# Nanobody design against helicase BlpT

The target is the helicase BlpT from Enterococcus, or possibly one domain of it, and the binder is a nanobody (VHH).

Target sequence: MSEMKLGIRYLEELQKAFSHRLLQTSDEIKFAESLKDCLKQVKQQEKVDNRYYISFERFYQQASLLIGLSTLQLSDEEKQDWLAFRKWHEEVVKPNLHLYGPVII

Starting nanobody: QVQLVESGGGLVQPGGSLRLSCAASGSISSFVEMGWYRQAPGEQRESVASMDRDGDTEYADSVKGRFTISRDNAKNTVALQMNSLKPEDTAVYYCHAFRIRRGKEYHYWGQGTQVTVSS

Modelled complex:
């Protein structure tokens, strides 16, 4: 499997784990929607280019904000999926981003 | 728990064809990727062909244009059509699959099937 698609697999597992929730807070809803949008965008792209990487970065920044405010607590399974994605993002996405300005959430 | 069983190996002359098949004991939809590796005597095991959950394929340069990987979800099998076989394709061919769960990779292997290309 291409290393470039490994992040998709971690996010698919995260989405499956998160789908077991009863979405009750705005932060839970935002997280689920941002994850869904990221997966839709990266699966529609035929090439690995800057738009591919920006799609992951947008989710990464929004998810990191929601988790960092402590109003969204990940379950143990969700956390394992998130940490695997975060490591992949740092190793694969960050080195390939061409940032000419702030990435907007 | 998951068992992969290869079949279809054998002896063939150069330029011939073989079709390998891999039957899985569990649903193949649970794997993020399935594929074929091969190992010749004295060599390291190498990837030959793979297909991921989305249907995207990858091939070793040495087999591109000659080998085709395919999947049949209804029969729970993955196949490798090998055309224009060469003596250097001689190896034990292994079915491989993996899944991801909780951030970890779980790999599964068949026992292998011998392919011999000799005149």
């Amino acid at each position: 499997m291409s290393e470039m698609k490994l992040g998709i697999r971690y996010l698919e597992e995260l989405q499956k784990a998160f789908s077991h929730r009863l979405l009750q807070t705005s932060d839970e809803i935002k997280f689920a929607e941002s994850l869904k949008d990221c997966l839709k965008q990266v699966k529609q792209q035929e090439k690995v280019d800057n738009r591919y990487y920006i799609s992951f970065e947008r989710f990464y920044q929004q998810a990191s904000l929601l988790i960092g405010l402590s109003t969204l607590q990940l379950s143990d399974e969700e956390k394992q999926d998130w940490l695997a994605f975060r490591k992949w993002h740092e190793e694969v996405v960050k080195p390939n981003l061409h940032l000419y300005g702030p990435v907007i959430i | 728990q998951v068992q992969l069983v290869e079949s279809g190996g054998g002896l063939v002359q150069p330029g011939g064809s073989l079709r390998l098949s891999c039957a899985a004991s569990g649903s193949i939809s649970s794997f993020v990727e399935m594929g074929w590796y091969r190992q010749a005597p004295g060599e390291q095991r190498e990837s030959v062909a793979s297909m991921d959950r989305d249907g995207d394929t990858e091939y070793a340069d040495s087999v591109k244009g000659r080998f085709t990987i395919s999947r049949d979800n209804a029969k729970n099998t993955v196949a490798l059509q090998m055309n224009s076989l060469k003596p250097e394709d001689t190896a034990v061919y292994y079915c491989h699959a993996f899944r991801i769960r909780r951030g970890k990779e779980y790999h599964y292997w068949g026992q292998g099937t011998q392919v011999t290309v000799s005149s």

The site comprises the target's N-terminal loop residues M1 and S2 and its helical residues K5, L6, R9, Y10, E12, E13, E77, Q80, D81 and A84. Numbering is sequential along each chain and follows no antibody scheme.

All structures and effects on binding here are computed estimates, not measurements. Each variant is made from and compared with the baseline, the best design up to that point, which is initially the starting nanobody.

## R to Y at position 53

Substituting R to Y at position 53, in CDR2, sharply decreases predicted affinity. The binder's R53 forms a salt bridge with target E12, despite lying near the like-charged R9. The variant has no reliable pose, plausibly because neutral tyrosine cannot keep that bridge.

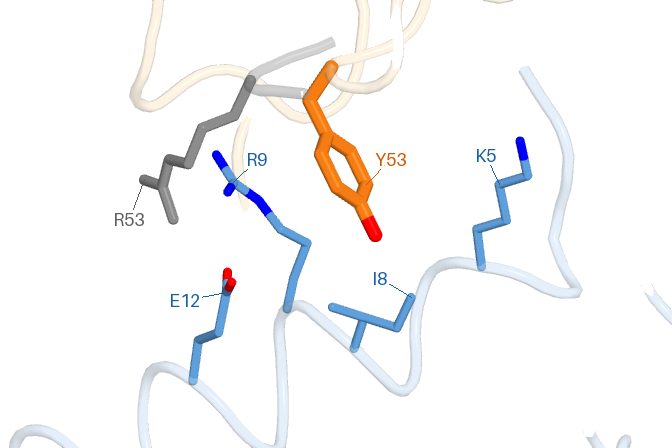
R to Y at position 53 near target K5, R9 and E12, with the old side chain gray, the new one orange and target residues blue. Throughout, dashed lines are the polar contacts of just the one model drawn; a bond that most other predictions lack is treated as absent in the text.

## I to L at position 100 and R to I at position 102

With I to L at position 100 and R to I at position 102, both in CDR3, computed binding goes down steeply. In the baseline, I100 rests against target R9 and Y10, while R102 lies along E77 and Q80 and pairs with E77's charge. No dependable complex emerges. Either the altered shape or the lost charge could be responsible.

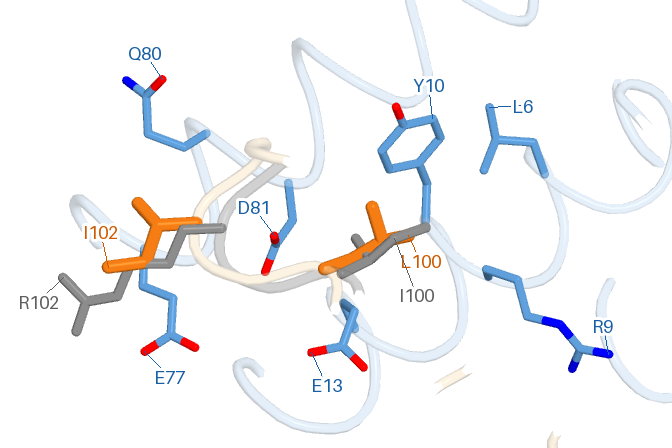
The substitutions at positions 100 and 102, with target R9, Y10, E77 and Q80.

## D to Y at position 54

The variant with D to Y at position 54, in CDR2, underperforms badly in silico. D54 makes salt bridges to target K5 and R9, though it sits near the acidic E12. Tyrosine leaves the pose uncertain, suggesting that attraction to the basic residues outweighs that repulsion.

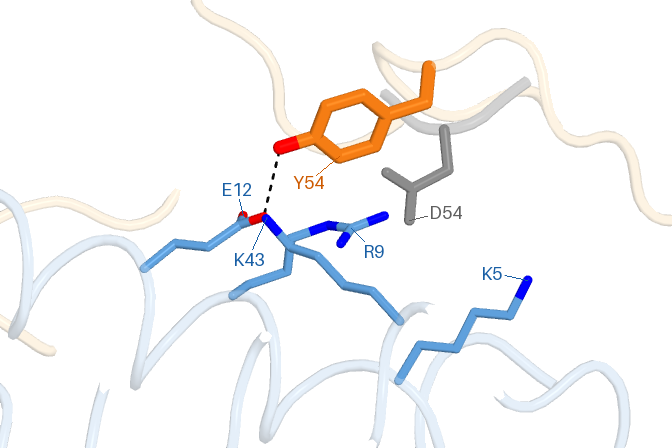
D to Y at position 54, with target K5, R9 and E12.

## I to R at position 100

Changing I to R at position 100 is predicted to diminish binding greatly. The modelled complex becomes unreliable. A long, positive side chain is probably a poor substitute for compact isoleucine against target Y10 and the likewise positive R9.

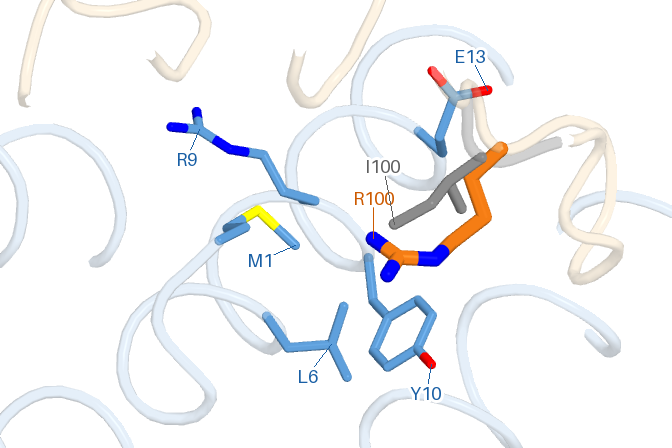
I to R at position 100, overlaid on the baseline pose near target R9 and Y10.

## D to R at position 54 and R to Y at position 101

Combining D to R at position 54 with R to Y at position 101 is expected to give a far weaker binder. No clear pose is found. R101, in CDR3, only grazes target E13, so the likelier cause is the charge reversal facing target K5 and R9, though the pair is not separated.

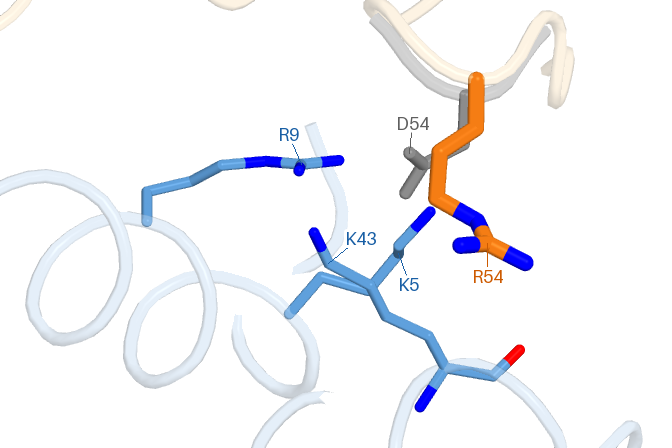
D to R at position 54, overlaid on the baseline pose near target K5 and R9.

## E to D at position 33 and Y to L at position 106

Predicted affinity increases with E to D at position 33, in CDR1, and Y to L at position 106, in CDR3. Like glutamate, the shorter D33 touches target M1 and hydrogen-bonds to its backbone, and the binder's D52 now also meets M1. Neither residue at position 106 has a lasting target contact. A closer fit around M1 may explain the gain, but neither substitution can be credited alone. Both enter the baseline.

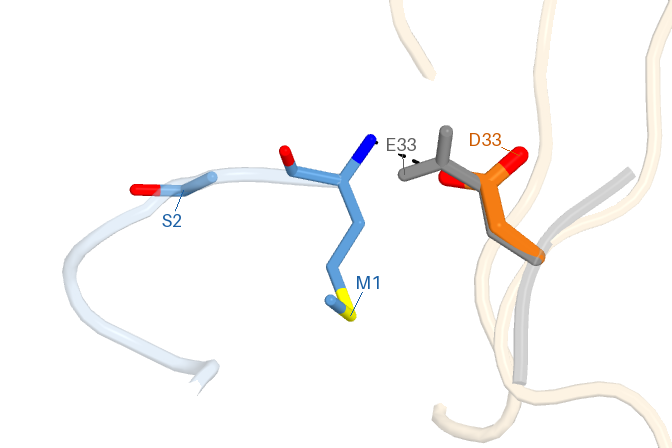
E to D at position 33, with target M1 and S2.

## D to E at position 52 and D to Q at position 54

Computed binding falls a long way with D to E at position 52 and D to Q at position 54. In the baseline, D52 of CDR2 contacts target M1 and pairs with K5, while D54 pairs with K5 and R9. The variant cannot be placed with confidence. Lengthening one acid and neutralizing the other may disrupt this charge network.

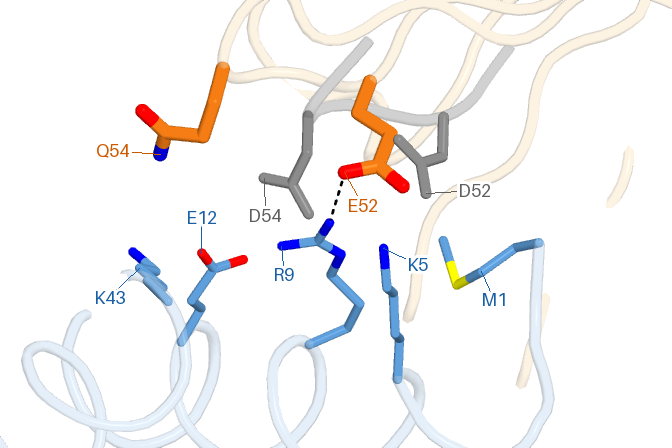
The substitutions at positions 52 and 54, with target M1, K5 and R9.

## D to S at position 33 and E to Y at position 58

A variant carrying D to S at position 33 and E to Y at position 58 underperforms in silico. S33 loses the hydrogen bond to target M1 and hardly reaches it. In CDR2, Y58 lies against M1 and S2, which E58 only brushes. The added packing apparently does not make up for the lost bond or acidic charges.

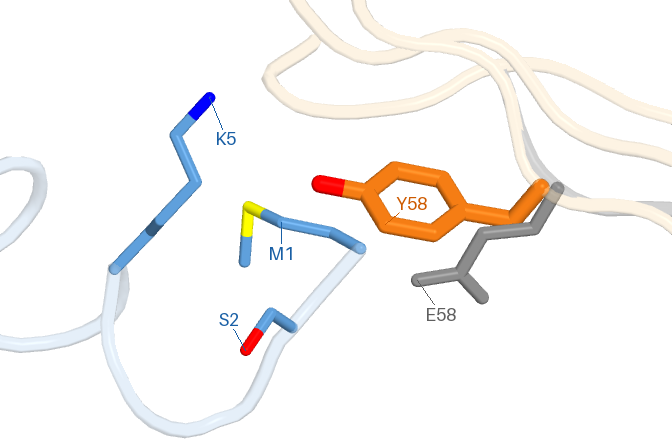
E to Y at position 58, with target M1, S2 and K5.

## D to S at position 54 and R to T at position 101

Together, D to S at position 54 and R to T at position 101 are predicted to diminish binding severely. No trustworthy pose remains. Serine is small and polar but cannot replace D54's salt bridges to target K5 and R9. That probably matters more than R101's glancing contacts with target E13 and E77.

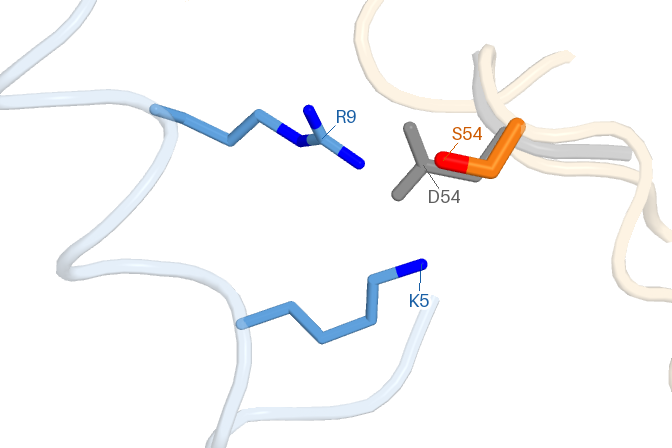
D to S at position 54, overlaid on the baseline pose near target K5 and R9.

## I to F at position 100

Substituting I to F at position 100 is expected to make a much weaker binder. In this baseline, I100 nestles against target R9, Y10 and E13, and with phenylalanine the pose is unresolved. Hydrophobicity alone seems insufficient here, and the ring may be too bulky.

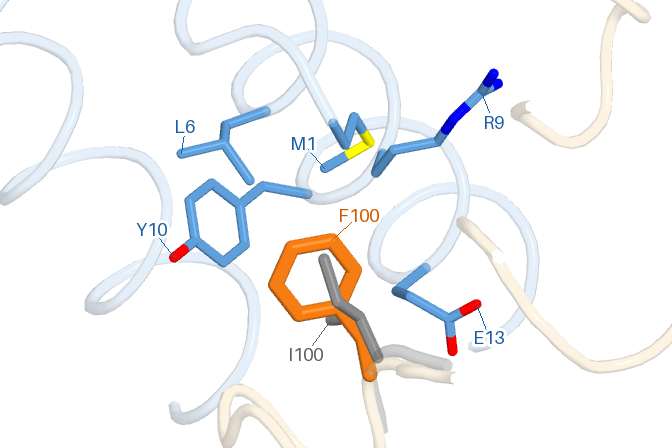
I to F at position 100, with target R9, Y10 and E13.

## D to M at position 33

Predicted affinity decreases with D to M at position 33. Methionine still lies against target M1 but loses the hydrogen bond to its backbone. This single substitution suggests that the position needs a good hydrogen-bond acceptor as well as contact.

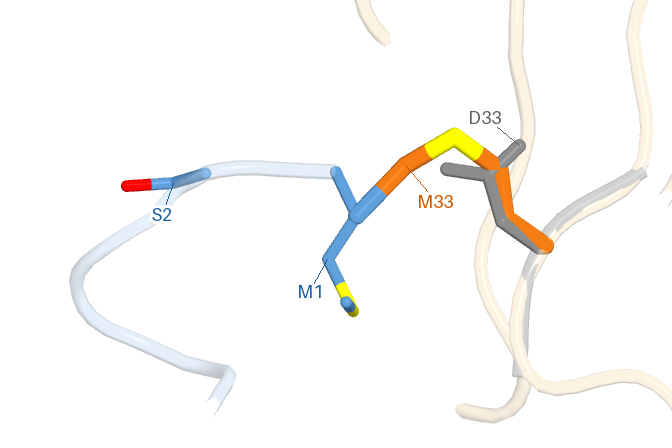
D to M at position 33, with target M1 and S2.

## D to E at position 33 and R to Y at position 53

Pairing D to E at position 33 with R to Y at position 53 sends computed binding far down. The pose is again uncertain. E33 bonds to target M1 in the starting design, whereas Y53 alone is enough to unsettle that complex, so losing the bridge to target E12 is the likelier cause.

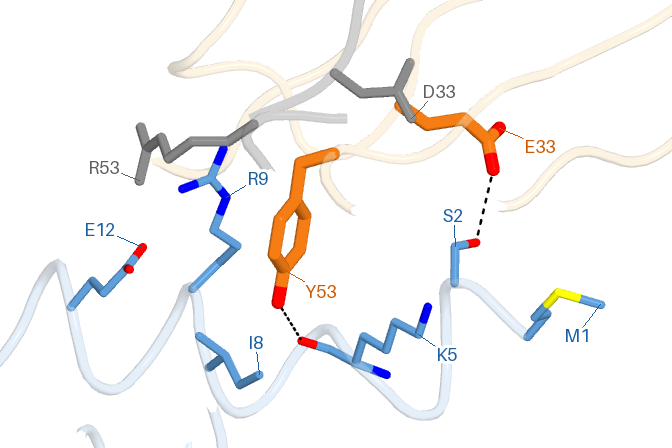
The substitutions at positions 33 and 53, with target M1, R9 and E12.

## D to Y at position 54 and G to W at position 103

With D to Y at position 54 and G to W at position 103, the nanobody underperforms by a wide margin in silico. No credible pose is obtained. The backbone of G103, in CDR3, hydrogen-bonds to target D81, and tryptophan might crowd that approach. However, Y54 alone has a similar effect, so tryptophan's share is unknown.

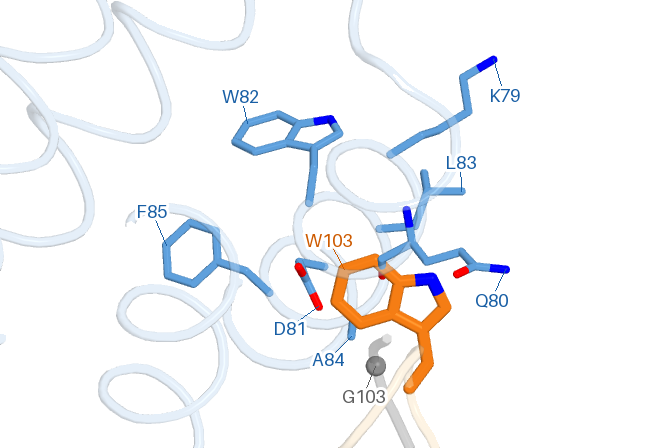
G to W at position 103, overlaid on the baseline pose near target Q80, D81 and A84.

## R to K at position 53 and E to Q at position 105

Making R to K at position 53 and E to Q at position 105 is predicted to boost binding. K53 keeps the salt bridge to target E12 and now lies against R9, despite their like charges. In CDR3, E105 skims target L6, and Q105 skims both L6 and Y10. The slimmer lysine may fit better, or removing an acid may suit the acidic target surface around CDR3. The effects are not separated, and both substitutions join the baseline.

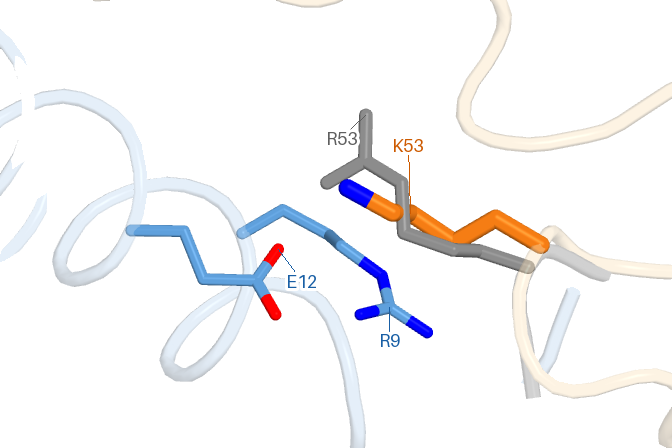
R to K at position 53, with target R9 and E12.

## V to T at position 32 and E to K at position 58

Computed binding goes down with V to T at position 32 and E to K at position 58. In CDR1, V32 touches target M1 and R9, but the more polar T32 keeps only R9. E58 in this baseline contacts M1 and hydrogen-bonds to the backbone of S2, while K58 makes no stable contact. The binder's D52 also loses M1, so the pair seems to loosen the hold on the target's N-terminus.

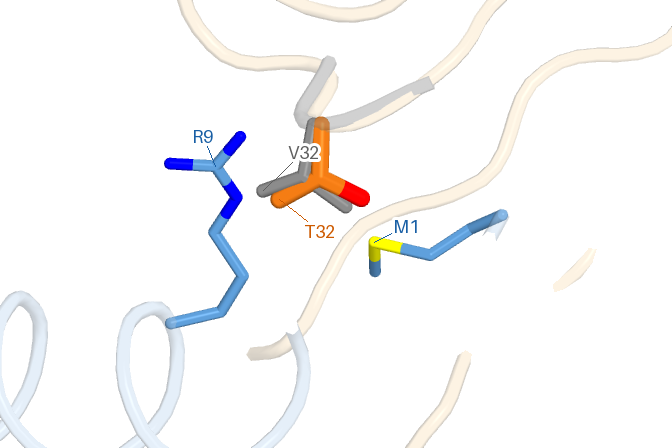
V to T at position 32, with target M1 and R9.

## F to L at position 98

The variant with F to L at position 98, in CDR3, outperforms the baseline in silico. F98 presses against target M1, whereas the smaller leucine makes only slight contact, so the contacts do not explain the gain. L98 is carried forward.

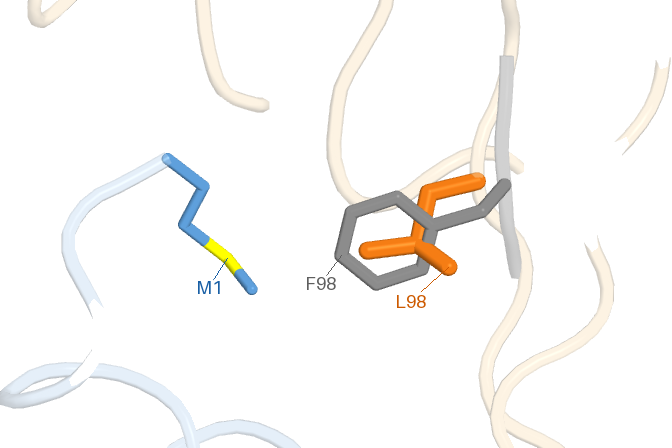
F to L at position 98, with target M1.

## L to R at position 98 and G to A at position 103

Predicted affinity decreases markedly with L to R at position 98 and G to A at position 103. R98 gains fuller contact with target M1 and a salt bridge to E3. However, A103 loses the backbone hydrogen bond to D81, merely brushing target Y10, Q80, D81 and A84, and the binder's R102 loses its contact with Q80. Alanine's methyl group may displace the loop, although R98 could also be at fault.

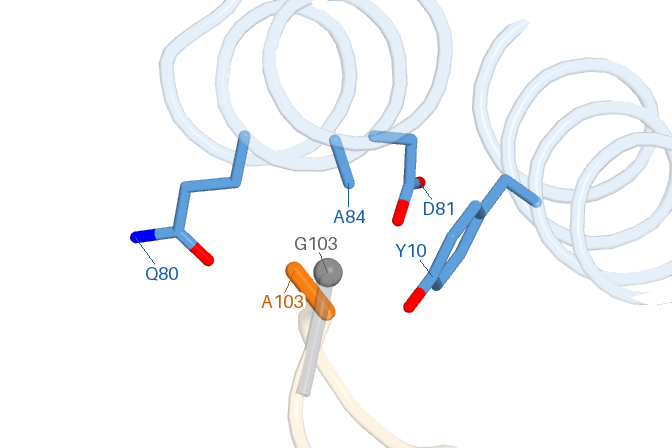
G to A at position 103, with target Y10, Q80, D81 and A84.

## The resulting design

The best design overall is the variant that introduces L98, and it carries D33, K53, L98, Q105 and L106. Its interface is modelled with confidence, and it is expected to be a much stronger binder than the starting nanobody.

Final nanobody: QVQLVESGGGLVQPGGSLRLSCAASGSISSFVDMGWYRQAPGEQRESVASMDKDGDTEYADSVKGRFTISRDNAKNTVALQMNSLKPEDTAVYYCHALRIRRGKQLHYWGQGTQVTVSS

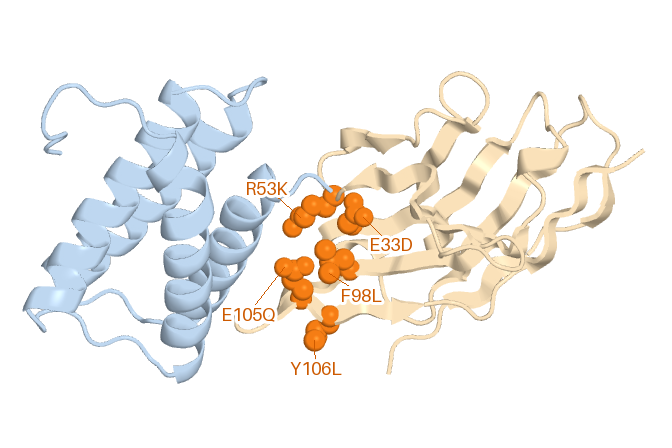
The whole final complex, with the target pale blue, the binder pale orange and side chains that differ from the start as orange spheres.

## What this target wants from a binder

The predictions favor an acidic CDR2 patch, D52, D54 and D56, facing target K5 and R9, with a positive residue at position 53 for target E12. Tyrosine at position 53 and every tested replacement of D54 accompany large predicted losses.

Around target M1 and S2, they favor a small hydrophobic V32, a hydrogen-bonding acid at position 33, and E58. The binder's S50 also bonds to M1's backbone. Methionine at position 33 is disfavored, and leucine is preferred to phenylalanine at position 98.

In CDR3, they favor I100 against target R9 and Y10, avoiding arginine and phenylalanine there. R102 pairs with target E77, the backbones of R102 and G103 bond to D81, and Q105 rests on L6. Keeping R102's charge and G103's small size looks prudent, though neither is tested alone.